# Substitutions in a minibinder against a bacterial DUF1330 protein

The target was a bacterial DUF1330 domain-containing protein.

Target sequence: MQKTVDPSGHDFKRLAAEVPQDVPIVMLNLLKFRAVAAYPPEPGRAEVSGRAAYATYSREVAPILQRRGGRPIWHAEVRSAFIAPEGEDWDEVLLVSYPSVQAFLAMVTSAEYQAVTIHRRAALENARLIATLPDQPKG

Starting binder sequence: SNDGKWDKKNPQFRKDMIELIDELRRKVERLERRLRRNPGSSIAPRIRRKLKFTTKLFLILYIFFYLQ

Folding the sequences together gives this model.
């Protein structure tokens, strides 16, 4: 399974081209945690699991996300990849709504968000981050 | 590879971001020209709204890439 954690410049180009502006979106996260978080070496830093590092990221990003209108709407443990290629392996699913793609991009490009990405990078062995448009229920 | 993907020093990341920012700037200029040519047209409010959002996206990425 190909591993990726951070976006490329091409990913920014595709997101800007493919997602309509000024409509709500839901960002689908698939997360695979490292067994041991991969922080840069530092004297006195206790070893923590990747899951614990992601929890730190989640606590610190919460106010940053909320200021931009982001709202976690679903969080669940993955138990079985019933229909998937062999070797498909995820730990958790997280859905976060945003009022627009601009709100999402403003959040992830902000200096305060960039300051907390060390925790996310240390936490994750693999990830997917997929932009979706929610269907509106009739009535 | 994932290493340095959104590092502003990464040459491919820089190229992609410069191209995207330039594309957004050109789109802003085209929308502005359309409004100047036909300011009272029935579609002008729709163009103004699109101009507002495109300008916002351009500024978000410009500030991130050039000013941070």
């Amino acid at each position: 399974m190909q591993k990726t954690v951070d976006p490329s410049g091409h990913d920014f180009k595709r997101l800007a081209a493919e997602v309509p502006q000024d409509v709500p979106i839901v960002m689908l996260n698939l997360l695979k945690f490292r067994a041991v978080a991969a922080y840069p070496p530092e004297p006195g830093r206790a070893e923590v699991s990747g899951r614990a590092a992601y929890a730190t990221y989640s606590r610190e990003v919460a106010p940053i996300l909320q200021r931009r209108g982001g709202r976690p709407i679903w969080h669940a443990e993955v138990r079985s990849a019933f229909i998937a290629p062999e070797g498909e392996d995820w730990d958790e699913v997280l859905l976060v709504s945003y009022p627009s793609v601009q709100a999402f991009l403003a959040m992830v490009t902000s200096a305060e968000y960039q300051a907390v990405t060390i925790h996310r990078r240390a936490a994750l062995e693999n990830a997917r981050l997929i932009a979706t448009l929610p269907d509106q229920p009739k009535g | 590879s994932n290493d340095g993907k959104w590092d502003k020093k990464n040459p491919q990341f820089r190229k992609d971001m410069i191209e995207l920012i330039d594309e957004l700037r050109r789109k802003v200029e085209r929308l502005e020209r359309r409004l100047r040519r036909n300011p009272g047209s029935s579609i002008a409010p729709r163009i103004r709204r699109k101009l507002k959002f495109t300008t916002k996206l351009f500024l978000i990425l410009y500030i991130f890439f050039y000013l941070q």

All structures and effects on binding described here were computed, and none was measured in the laboratory.

## Trial 1

Phe64 to Asn was assessed against the starting binder, the first reference, and the prediction was a loss. In the binder's second helix, Phe64 had rested against target Thr109. Asn kept that contact and added hydrogen bonds to Thr109 and the target's Ala106 backbone, but binder Gln68 lost its bond to the Thr109 backbone. The new polar contacts apparently did not repay the loss of that bond and the ring.

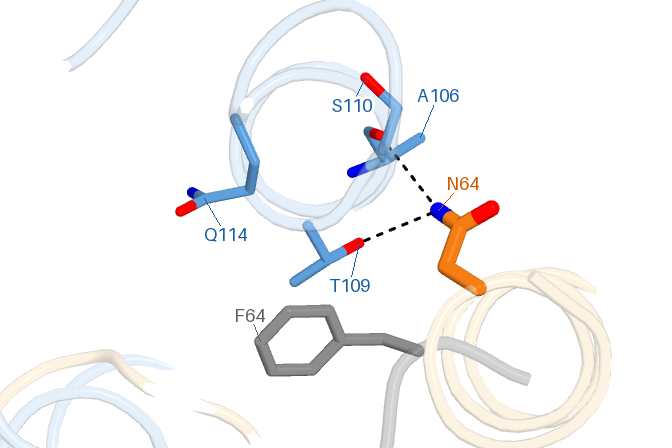
Phe64 to Asn, with the old side chain in gray, the new one in orange, and target Ala106, Thr109, Ser110 and Gln114 in blue. Here and below, any dashes link polar atoms that lie close in one sampled model; the text follows the consensus of the predictions, so the two can differ.

## Trial 2

Lys5 to Thr, Phe53 to Asn, Ile60 to His and Gln68 to Tyr on the binder sent predicted binding far below the reference. The original residues had touched widely separated target sites, including Thr4, Asp22, Gln102 and Thr109, respectively. The variant could not be placed reliably, and no single substitution could be blamed.

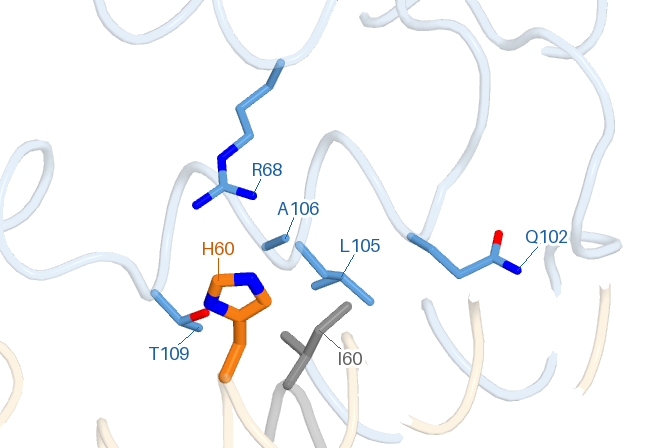
Ile60 to His, with target Gln102, Leu105, Ala106 and Thr109.

## Trial 3

Relative to the reference, Asn2 to Thr with Leu20 to Met was predicted to strongly disfavor complex formation. Binder Asn2 had only grazed target Arg121, whereas Leu20, in the first helix, had fitted against target Phe12, Lys13 and Ala16. Exchanging branched Leu for flexible Met was the likelier cause, although no dependable model of the complex emerged.

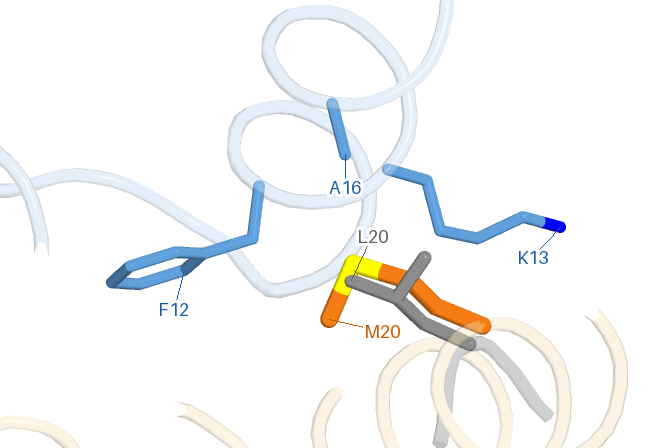
Leu20 to Met, with target Phe12, Lys13 and Ala16.

## Trial 4

For Lys5 to Ile with Ile60 to Arg, the computed verdict was a loss. Binder Lys5 had hydrogen-bonded to target Thr4 and lain along Asp6, Pro7 and Ser8, a loop that Ile scarcely reached. Binder Arg60 gained a hydrogen bond to target Thr109 but left Gln102 and approached the target's Arg68. Both lost contacts and charge repulsion may have contributed.

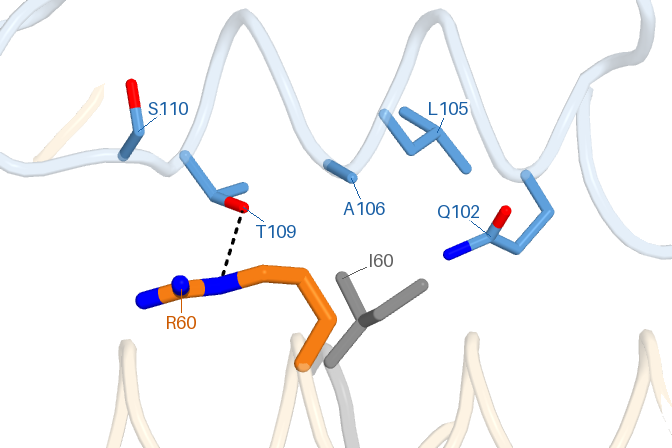
Ile60 to Arg, with target Gln102, Ala106 and Thr109.

## Trial 5

Phe53 to Asn and Lys56 to Glu on the binder raised predicted binding above the reference. Both lay in the second helix. Asn53 kept the contact with target Asp22 and added Gln21, while Glu56 reached target Gln102, where Lys had made no lasting contact. This polar patch plausibly suited an amide better than a hydrophobic ring, though the two effects were not separated. The variant became the reference.

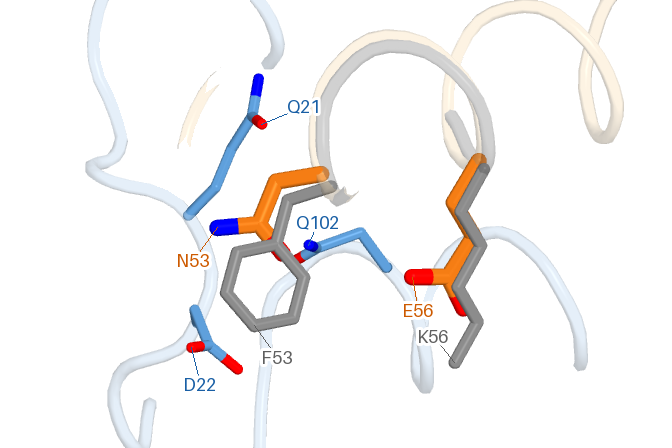
Phe53 to Asn and Lys56 to Glu, with target Gln21, Asp22 and Gln102.

## Trial 6

Relative to the new reference, Trp6 to His, Glu19 to Gln, Ile60 to Trp and Gln68 to Tyr were predicted to disfavor association. The binder settled in a different orientation. Its residue 6 left the target surface around Phe12 and Val108, residue 19 lost a salt bridge to target Lys13, and residue 68 released target Thr109. Trp60 met target Lys13 instead of the helix bearing Gln102. So broad a rearrangement obscured the individual effects.

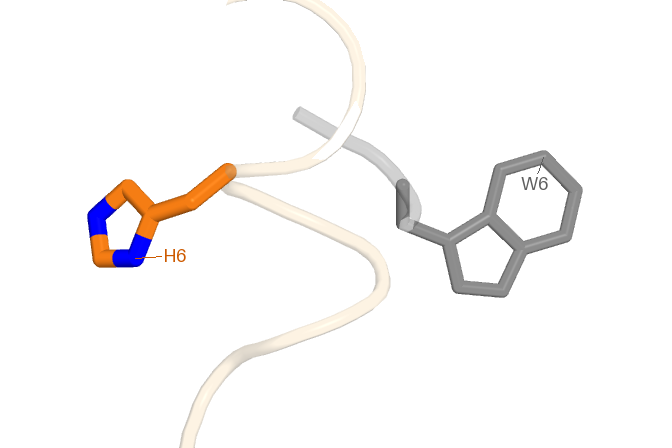
Trp6 to His, with the old binder superimposed on the new pose and no target residue near enough to draw.

## Trial 7

Trp6 to Phe was evaluated alone, and the prediction was a gain. Like Trp, the smaller ring in this binder loop lay against target Asp6, Pro7, Phe12 and Val108. A hydrogen bond to Asp6 disappeared, and one formed between the backbones of binder Phe6 and target Pro7. Phe may have let the loop seat better while preserving aromatic packing. The substitution was carried forward.

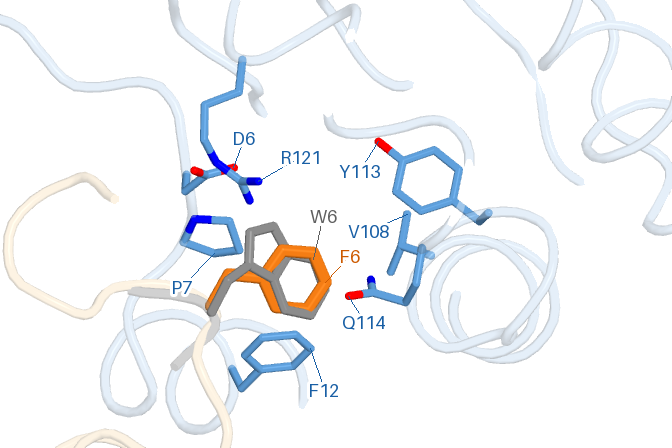
Trp6 to Phe, with target Asp6, Pro7, Phe12, Val108 and Gln114.

## Trial 8

Lys50 to Gln on the binder left predicted binding about level with the reference. Neither residue made persistent contact with the target, so the charge at this second-helix position seemed to matter little. Lys50 was retained.

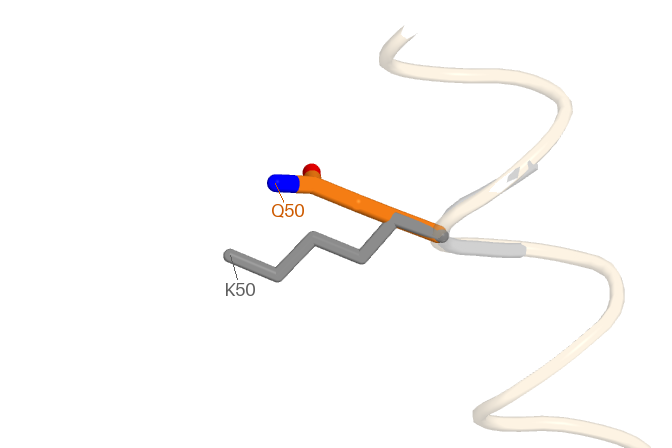
Lys50 to Gln, with no target residue near enough to draw.

## Trial 9

Compared with the reference, Glu32 to Lys, Pro39 to Ile, Ile63 to Glu and Phe65 to Leu were predicted to favor complex formation. None of these positions steadily touched the target before or after, and the only addition was a contact between binder Gln68 and target Ala111. The contacts did not readily explain the gain. All four substitutions entered the reference.

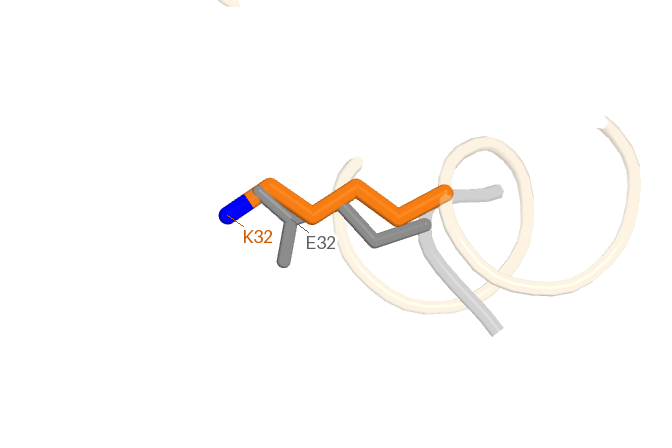
Glu32 to Lys, with no target residue close enough to show.

## Trial 10

For Lys5 to Ile, Phe6 to Arg, Phe64 to Trp and Gln68 to Ile, the computed verdict was a large loss. The original residues had engaged the target's N-terminal loop and the region around Thr109, and the variant had no trustworthy placement. Putting charged Arg beside target Phe12 and Val108 was one plausible cost among several.

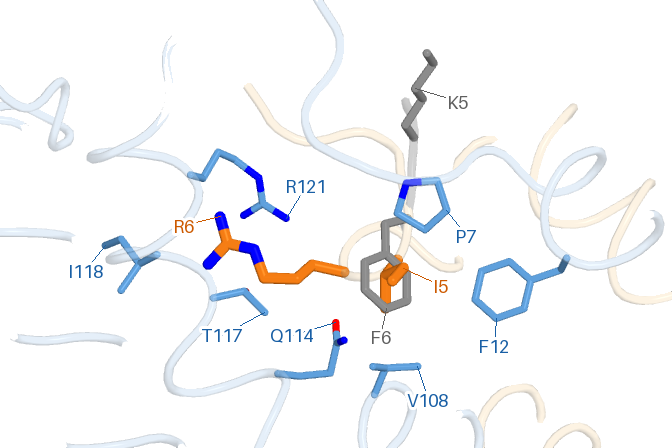
Phe6 to Arg and Lys5 to Ile, overlaid on the earlier design's pose, with target Pro7, Phe12, Val108 and Gln114.

## Trial 11

Phe6 to Trp on the binder lowered predicted binding sharply against the reference. This reversal of trial 7 preserved packing with target Asp6, Pro7, Phe12, Val108 and Gln114 but removed the backbone hydrogen bond to Pro7. That bond accompanied the preferred residue in both trials, supporting the inference that the smaller ring allowed better loop geometry. It may not account for the full size of the loss.

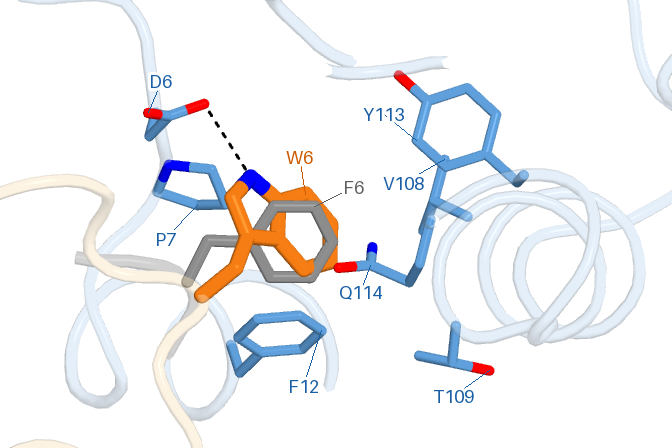
Phe6 to Trp, with target Asp6, Pro7, Phe12, Val108 and Gln114.

## Trial 12

Relative to the reference, Asn2 to Lys, Lys5 to Pro, Arg14 to Gln and Asn53 to Phe were predicted to greatly hinder association. Binder Pro5 merely brushed target Asp6, giving up the hydrogen bond and packing of Lys. Binder Phe53 touched target Gln21, Asp22 and Gln102 but could not make the hydrogen bond that Asn now formed with Gln102. The salt bridge from binder Arg49 to target Asp22 also vanished, so the damage may have been shared among sites.

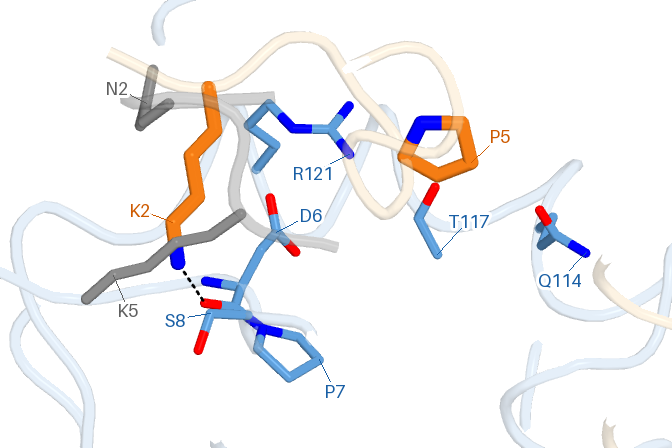
Lys5 to Pro and Asn2 to Lys, with the old binder superimposed on the new pose beside target Asp6, Pro7, Ser8 and Arg121.

## Trial 13

Ser1 to Lys and Phe13 to Ile were assessed together, and the prediction was a large loss. Binder Ser1 had no stable target partner, but Phe13, in the first helix, had covered target Ser8, Gly9 and Phe12. Glycine leaves backbone exposed for a flat ring to lie on, and branched Ile probably fitted there poorly. No reliable complex was obtained to check this.

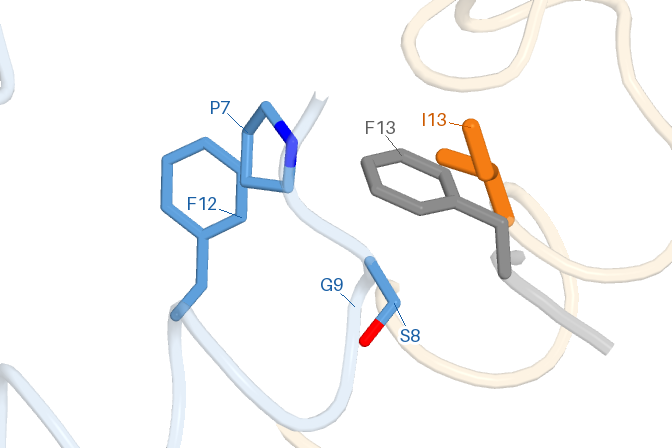
Phe13 to Ile, with target Pro7, Ser8, Gly9 and Phe12.

## Trial 14

Phe13 to Tyr and Leu57 to Phe on the binder put predicted binding far below the reference, and the placement of the variant was uncertain. Tyr added a hydroxyl to the ring that had faced target Ser8, Gly9 and Phe12, while Phe57 enlarged a side chain that had touched target Leu105. Either could have crowded a close fit.

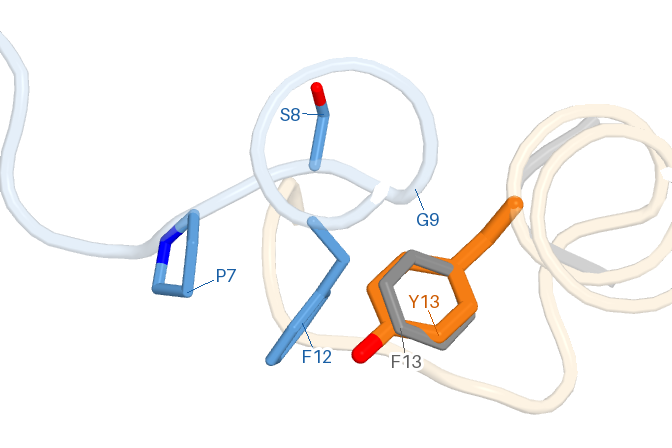
Phe13 to Tyr, with target Pro7, Ser8, Gly9 and Phe12.

## Trial 15

Against the reference, Phe6 to Ile with Glu56 to Ser was predicted to disfavor complex formation. Binder Ile6 still touched target Phe12 and Gln114 but lost Asp6, Pro7 and Val108, and neighboring Lys5 lost its bond to target Thr4. New hydrogen bonds from the binder's loop backbone to target Gln114 and Thr117 apparently did not compensate. The short Ser56 also failed to reach target Gln102.

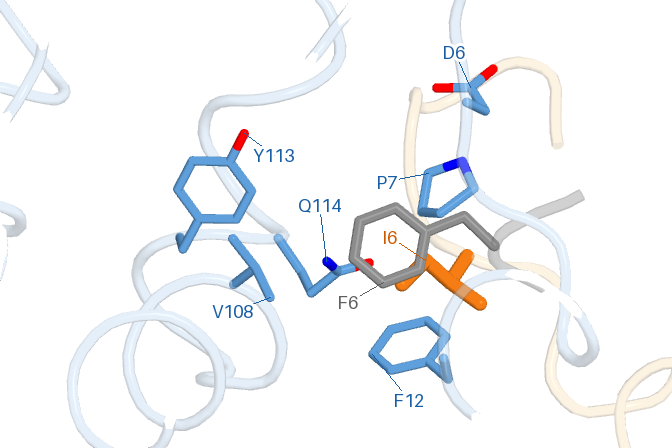
Phe6 to Ile, with target Asp6, Pro7, Phe12, Val108 and Gln114.

## Trial 16

For Arg49 to His with Thr54 to Leu, the computed verdict was roughly neutral. Binder residue 49 lost its salt bridge to target Asp22, residue 54 still only skimmed target Gln21, and binder Leu57 gained a contact with Gln21. Either the bridge contributed little or other changes offset its loss. The reference was kept.

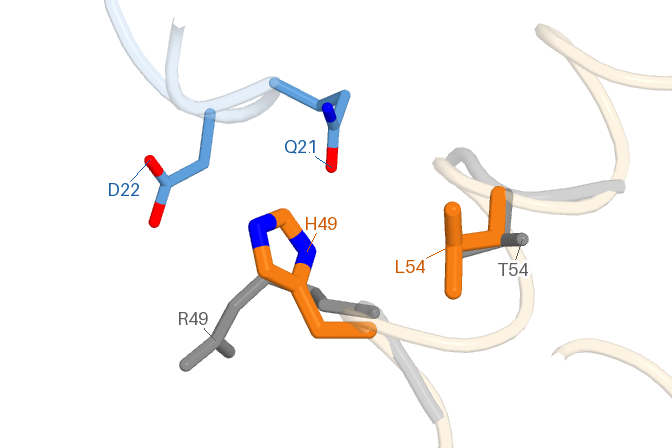
Arg49 to His and Thr54 to Leu, with target Gln21 and Asp22.

## The final design

The best design was the variant from trial 9, which was predicted to bind far better than the starting binder. It carried Trp6 to Phe, Glu32 to Lys, Pro39 to Ile, Phe53 to Asn, Lys56 to Glu, Ile63 to Glu and Phe65 to Leu.

Final binder sequence: SNDGKFDKKNPQFRKDMIELIDELRRKVERLKRRLRRNIGSSIAPRIRRKLKNTTELFLILYEFLYLQ

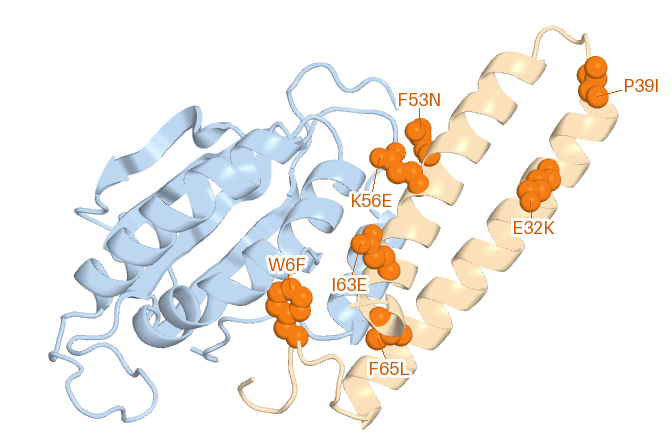
The final complex, with the target in pale blue, the binder in pale orange, and side chains that differ from the start as orange spheres.

## What the predictions favored

The clearest preference was for Phe at binder position 6, with its ring against target Pro7, Phe12 and Val108 and its backbone bonded to Pro7. Beside it, the long, polar Lys5 followed the target's N-terminal loop. In the binder's first helix, hydrophobic Phe13, Met17 and Leu20 gathered around target Phe12, while acidic Asp16 and Glu19 paired with target Lys13.

Along the second helix, the predictions favored polar Asn53 and Glu56 together near target Gln21 and Gln102. Aliphatic Leu57 and Ile60 met target Leu105 and Ala106, Phe64 covered target Thr109, and the binder's terminal Gln68 bonded to the Thr109 backbone. Binder positions 49, 50 and 54 tolerated the changes tried.

Single substitutions argued against Trp at position 6 and Asn at position 64. The predictions also discouraged His, Arg or Ile at position 6 and the replacements tried for Lys5, Phe13, Leu20, Leu57, Ile60 and Gln68, although these occurred only in combinations. Overall, they favored closely fitted hydrophobic side chains around target Phe12 and Ala106, with polar partners at the edges of that surface.